User: The target is the copper chaperone PCu(A)C from Sphingopyxis: MKYLPLFAVVASAAMLTGCNEAKVAEKPLNVVSGHIVMPAAPDGPAVGYFRVQGGPQPVQLVAVTADLAQRVEMHETKKENGVLTMEELDAADVPAKGELVFKQGGKHLMIWGINGAAVRAGKLPMQFLFTNNNNDRILFDMVIKPAAGAEAGEGDVPLPPSHEGMKH

The starting nanobody, numbered sequentially along its chain, is: QVKLEESGGGLVQAGRSLRLSCAASEHILSSSILGWFRQAPGKERESVAVIMVVLGLKSYADSVKGRFTISRDNAKKTLYLQMNSLKPEDTAVYYCAADRGGRFIFDSWGQGTQVTVSS

Predicted starting complex, target first:
């Protein structure tokens, strides 16, 4: 009589090990955290920060959009002659098996016209478009935080000369 | 309609202090970037200090770091530049400016105020 070890082997540790190994070995391209700091001024832009986990292949982040905002741009803070500047980015690299980080003093989103519904919900749904991702957008709900306590008008407190002197 | 207006310039001895003021509207003060610039005779205009309001950051040119302080008072609708330990090389016309969009394209400028530092 034929055996059933084929089903038992498939249901064995090898099956579970294979699934776990595939999951661990192929970390997917994904947006894994993010938040928005609302502007101090009502008609100013908000700032977005987030982290992308790289997948098996290098890709570029080429667009970030939100149905509940009027405009979203990618920017990078740079230092020229001691003074910080900003430059708009057309794309941002996501290294294979690495990460892309948008953080204060580095790369950031500029976001204009966030709809009141998103503000009341405390989150802004955003869409992240990458090269070589079958035109699939990655969706992530960015947590909305109030403007940082370092609102320049309130403190009149000079920042330290370095980029790491920022307060939240 | 809406303008920037500098004041507080003048002739001052080296080692002394001046405070420049820039009267501005609420609309201008809500800009993404506010800054002070200067232009010495025969030189290109240079950034002195900026408040990147949108990022909550301030920064200073290396030549003025530790001596100059940029600040904003929304209640008084004024941007300030406190200039301490002045040197002859700080002699310039000082301008306040605002960048509404935050792309480092300053679209609003004051008329300038002369600062002259004598030995």

Expert: All structures and binding effects here are predictions; none of these binders has been made or tested.

User: The binder's Ile33 in CDR1 rests on target Met86. Its Leu55 in CDR2 contacts target Val47, Met86 and His108, with a backbone hydrogen bond to Gln104. True or false: I33F with L55Y is predicted to bind less well than our baseline, the starting design.

Expert: True. No reliable pose emerges, and the baseline stays. Either aromatic ring may be too bulky near target Met86.

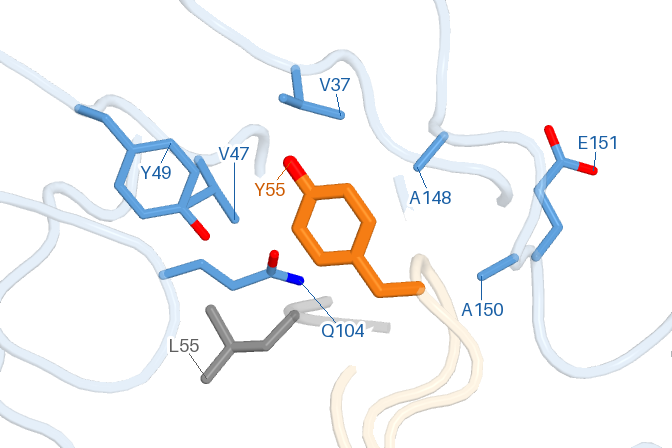
L55Y overlaid on the baseline pose near target Val47, Tyr49 and Gln104, with the old side chain gray, the new one orange and target residues blue. In every panel, a dashed line is a polar contact in that particular model; some don't hold up in repeat predictions, and the text doesn't count them.

User: In CDR1, Ser30 grazes target Ala41 and Ser32 lies against target Pro45. Do S30E and S32F hurt predicted binding?

Expert: Yes, predicted binding suffers, and the mutant's placement is uncertain. The added charge or bulk may not suit this target loop.

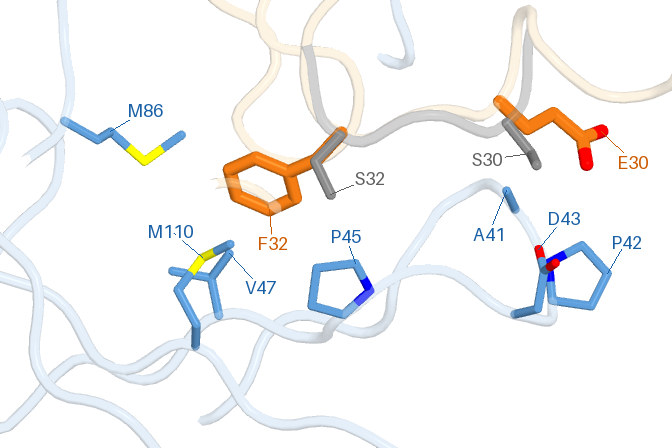
S30E and S32F overlaid on the baseline pose near target Ala41, Asp43 and Pro45.

User: Would S32G and G102Y be expected to raise or lower binding? Ser32 meets target Pro45, while Gly102 in CDR3 brushes target Met86 and Met110.

Expert: Lower it, most likely. With no trustworthy pose, the contacts cannot show which mutation is responsible.

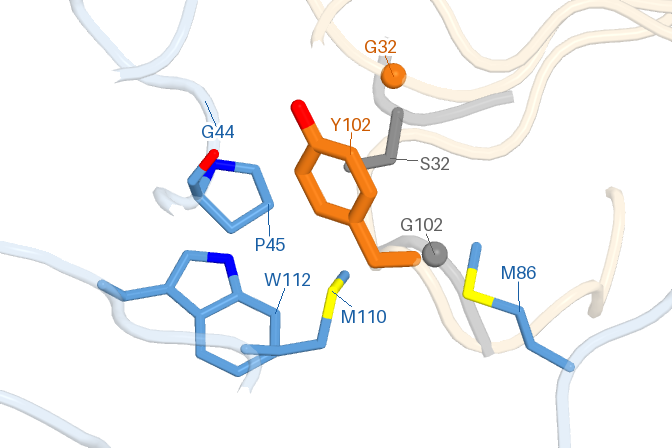
S32G and G102Y overlaid on the baseline pose near target Pro45, Met86 and Met110.

User: Lys58 in CDR2 skims target Asp156, and Phe104 in CDR3 leans on target Thr85. How would K58T and F104G change predicted engagement?

Expert: They greatly strengthen it in the prediction, making this the baseline. Thr58 grazes target Gly155 and Val157, and Gly104 grazes target Met86. The binder shifts: its Leu57 gains contact with target Gln104, while its Arg100 loses a salt bridge to target Asp43. Removing the ring may allow better seating, though neither mutation is isolated.

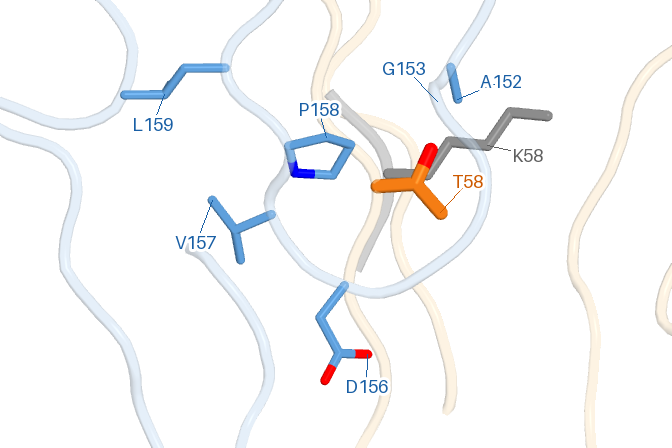
K58T near target Asp156, Val157 and Pro158.

User: In CDR2, Leu57 contacts target Leu84 and Gln104. Ser59 sits against target Val83 and Leu84, hydrogen-bonding to the latter's backbone. Do L57E and S59M make the modelled binder less effective?

Expert: Yes, far less effective in the model, with no dependable pose. Glutamate probably suits the hydrophobic Leu84 poorly, and methionine lacks serine's hydrogen-bonding hydroxyl.

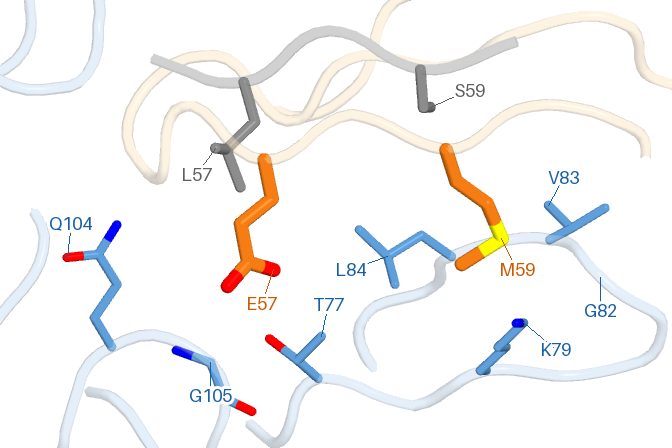
L57E and S59M near target Val83, Leu84 and Gln104.

User: Ile51 in CDR2 has no consistent target contact, and Gly102 lightly touches target His75, Met86, Met110 and Trp112. True or false: I51L with G102N lowers predicted binding.

Expert: True, so the baseline holds. Leu51 also lacks steady contact, and Asn102 brushes only target His75 and Trp112. The binder moves, and its Asp62 loses a backbone hydrogen bond to target Asn81. A polar amide may be a poor match for the methionine-rich patch.

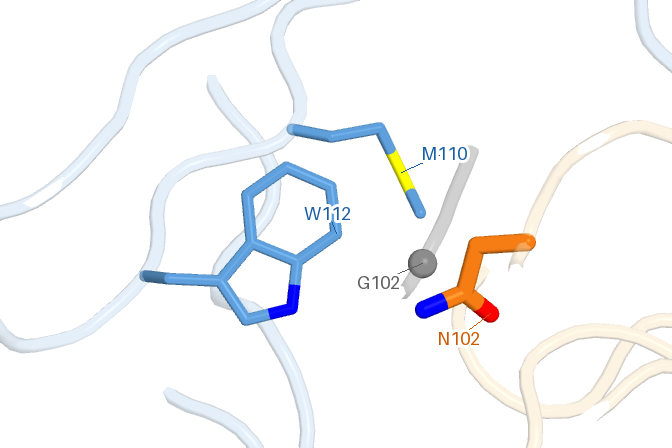
G102N near target Met110 and Trp112.

User: Arg103 in CDR3 forms salt bridges with target Glu73 and Glu88, though it lies near target Arg71. Gly104 grazes target Met86. Are R103Y and G104A expected to hurt binding?

Expert: Yes, predicted binding suffers badly. Tyr103 hydrogen-bonds to target Glu73 and rests on His75 and Trp112, while Ala104 skims target Thr85. The shifted binder regains its Arg100 salt bridge but loses its Asp62 hydrogen bond. The new contacts may not repay the lost charge pairs, or position 104 may need glycine's flexibility.

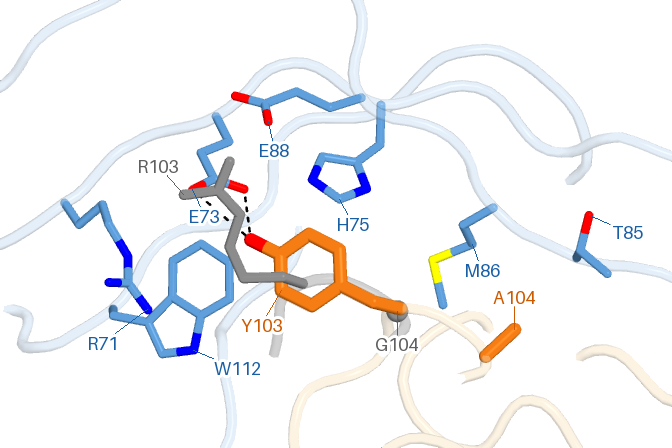
R103Y and G104A near target Glu73, His75, Glu88 and Trp112.

User: Gly56 in CDR2 brushes target Gln104, Glu151 and Pro160, and Gly102 skims target His75, Met86, Met110 and Trp112. Would G56R and G102F be expected to raise or lower binding?

Expert: Raise it, most likely, and both join the baseline. Arg56 makes only glancing contacts, including target Ala147 and Ala148. Phe102 nestles against target Pro45, Met86, Met110 and Trp112, with a backbone hydrogen bond to His75. As the pose adjusts, binder Gly104 bonds backbone to backbone with target Met86, and binder Arg103 leaves target Arg71. Filling the hydrophobic patch plausibly helps, although the similar tyrosine fared worse with a different partner mutation and baseline.

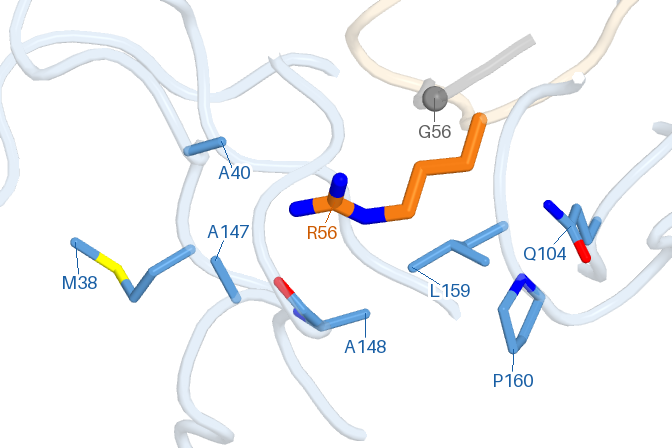
G56R near target Gln104, Ala147, Ala148 and Pro160.

User: Leu55 still contacts target Val47, Met86, His108 and Gln104, while Arg56 grazes the region around target Ala148. How would L55S and R56T change predicted engagement?

Expert: They weaken it sharply in the model, leaving no convincing pose. Serine is probably too small and polar to replace leucine's packing, and losing the arginine may contribute.

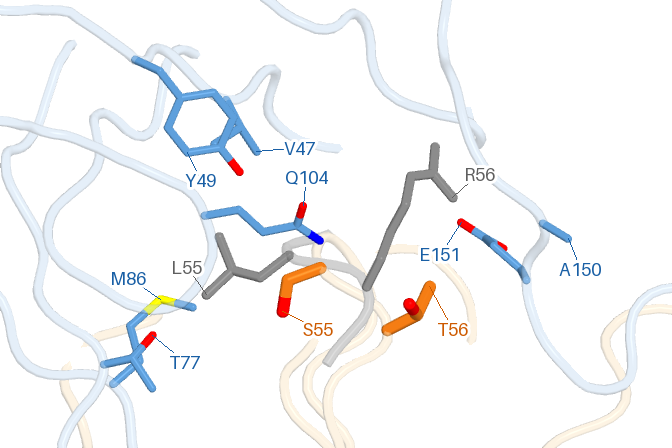
L55S and R56T near target Val47, Met86 and Gln104.

User: His27 in CDR1 hydrogen-bonds to target Asp43, and Leu55 has the same contacts. Do H27W and L55T make the modelled binder less effective?

Expert: Yes, much less effective by prediction, and it binds in a different pose. Trp27 finds no steady contact. Thr55 retains target Gln104 and His108 but loses Val47 and Met86, suggesting that leucine's hydrophobic reach matters. The lost Asp43 bond may also count.

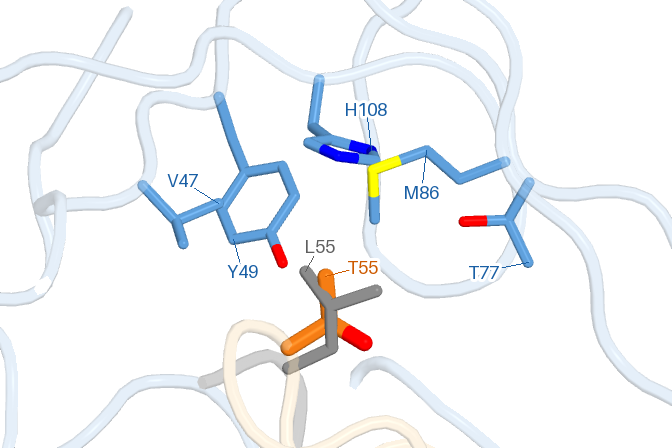
L55T near target Val47, Met86 and His108.

User: Ile33 rests on target Met86, and Ile105 in CDR3 has no regular target contact. True or false: with I33N and I105R, predicted binding falls below the baseline.

Expert: False; it is predicted to bind better, and this becomes the baseline. The pose shifts, Asn33 only brushes target Met86, and Arg105 has no steady partner. The contacts don't explain the gain.

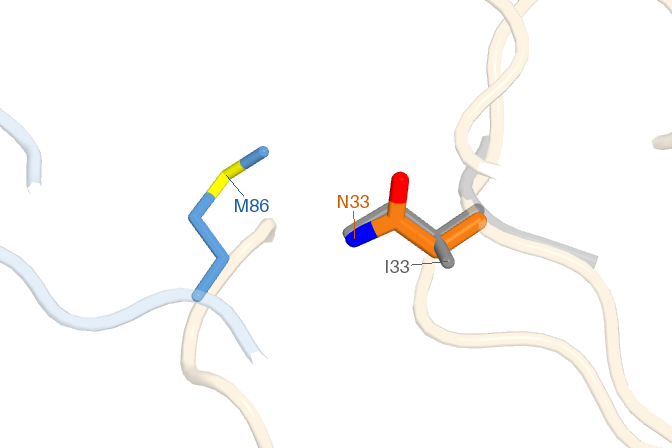
I33N beside target Met86.

User: In CDR2, Val50 lies against target Val83, and Met52 spans target Thr77, Leu84, Thr85 and Met86. Do V50F and M52Y hurt predicted binding?

Expert: Yes, predicted binding suffers severely, and no credible pose appears. The rigid rings may not fit against these target strands.

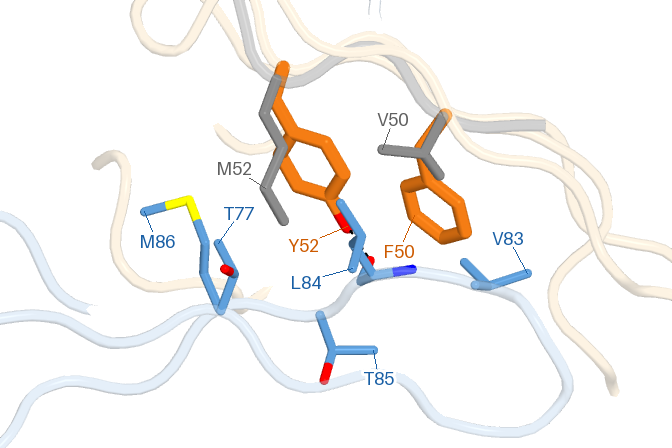
V50F and M52Y near target Thr77, Val83, Leu84 and Met86.

User: Would M52Q and R103G be expected to raise or lower binding? Met52 covers those same strands, and Arg103 now pairs with target Glu88.

Expert: Lower it considerably, most likely. Gln52 trades broad packing for a hydrogen bond to the backbone of target Leu84, and Gly103 makes only faint contacts. The binder shifts, and its Phe102 loses packing on target Trp112. The lost packing and salt bridge could both contribute.

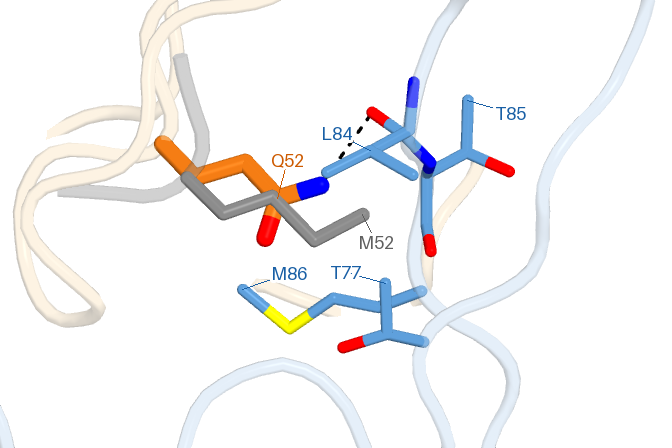
M52Q near target Thr77, Leu84, Thr85 and Met86.

User: Arg56 now rests on target Ala148, and Ser59 still contacts target Val83 and Leu84. How would R56G and S59T change modelled engagement?

Expert: They weaken it greatly in the prediction, and the pose moves. Thr59 keeps serine's contacts, including the hydrogen bond, while Gly56 merely skims target Gln104 and Gly153. That points toward the missing arginine, though threonine's extra methyl could also matter.

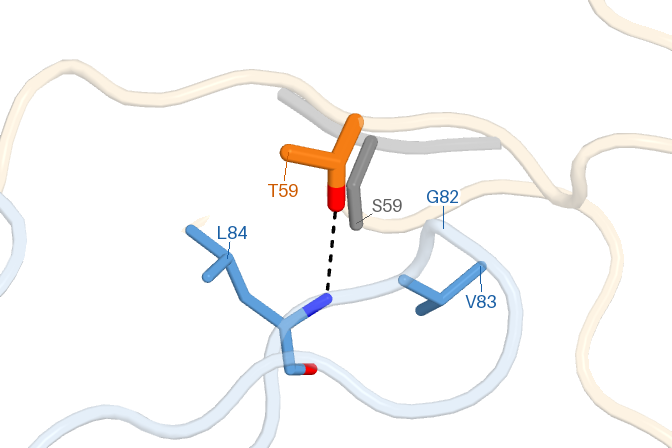
S59T near target Gly82, Val83 and Leu84.

User: Val54 in CDR2 contacts target Pro45 and Met110, and Leu57 contacts target Leu84 and Gln104. Do V54P and L57F make the modelled binder less effective?

Expert: Yes, less effective by prediction, so neither is kept. Pro54 retains both contacts, but Phe57 loses target Gln104. The shifted binder gains a hydrogen bond from its Ser31 to target Asp43. Proline may constrain the loop, or the ring may fit less well than leucine.

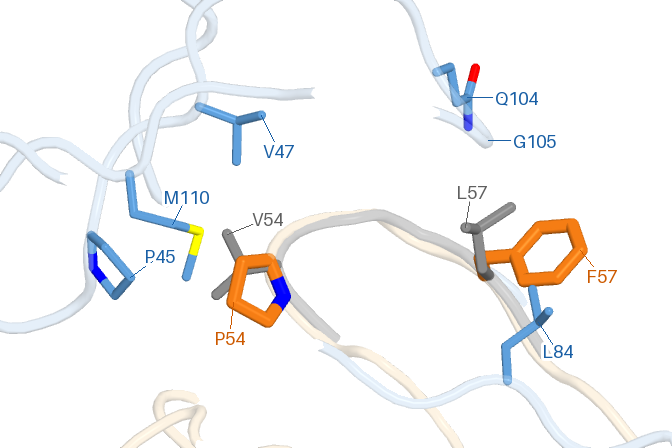
V54P and L57F near target Pro45, Leu84, Gln104 and Met110.

User: Which design comes out best?

Expert: The one carrying I33N, G56R, K58T, G102F, F104G and I105R. It has a confidently modelled interface and is predicted to bind far better than the start: QVKLEESGGGLVQAGRSLRLSCAASEHILSSSNLGWFRQAPGKERESVAVIMVVLRLTSYADSVKGRFTISRDNAKKTLYLQMNSLKPEDTAVYYCAADRGFRGRFDSWGQGTQVTVSS

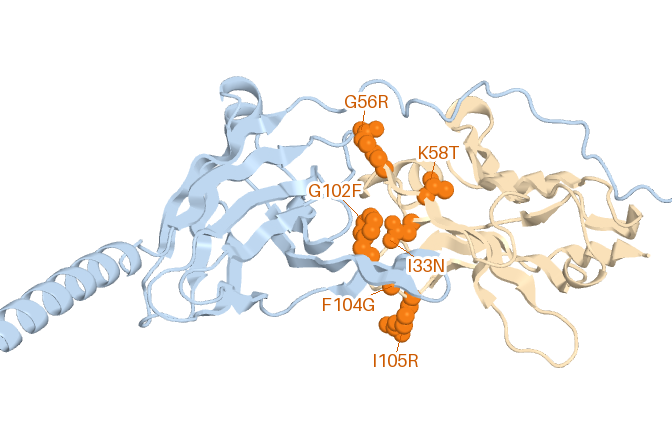
The final complex, with the target pale blue, the binder pale orange and the changed side chains as orange spheres.

User: What does this target want from a binder?

Expert: The predictions favor hydrophobic coverage around target Met86, although paired mutations make each position's role an inference. In the binder's CDR2, that means aliphatic Val50, Met52, Val54, Leu55 and Leu57, covering the target's Val83 to Met86 strand and nearby Pro45, Val47 and Met110. Small Ser59 bonds to the backbone of target Leu84, and long Arg56 reaches target Ala148.

In CDR3, they favor aromatic Phe102 against target Met110 and Trp112, positive Arg103 opposite target Glu88, and Gly104 for a backbone bond to target Met86. In CDR1, His27 supplies a hydrogen bond to target Asp43.

They disfavor aromatic or polar replacements for the aliphatic CDR2 residues, enlarging Ser59, and removing Arg56 or Arg103.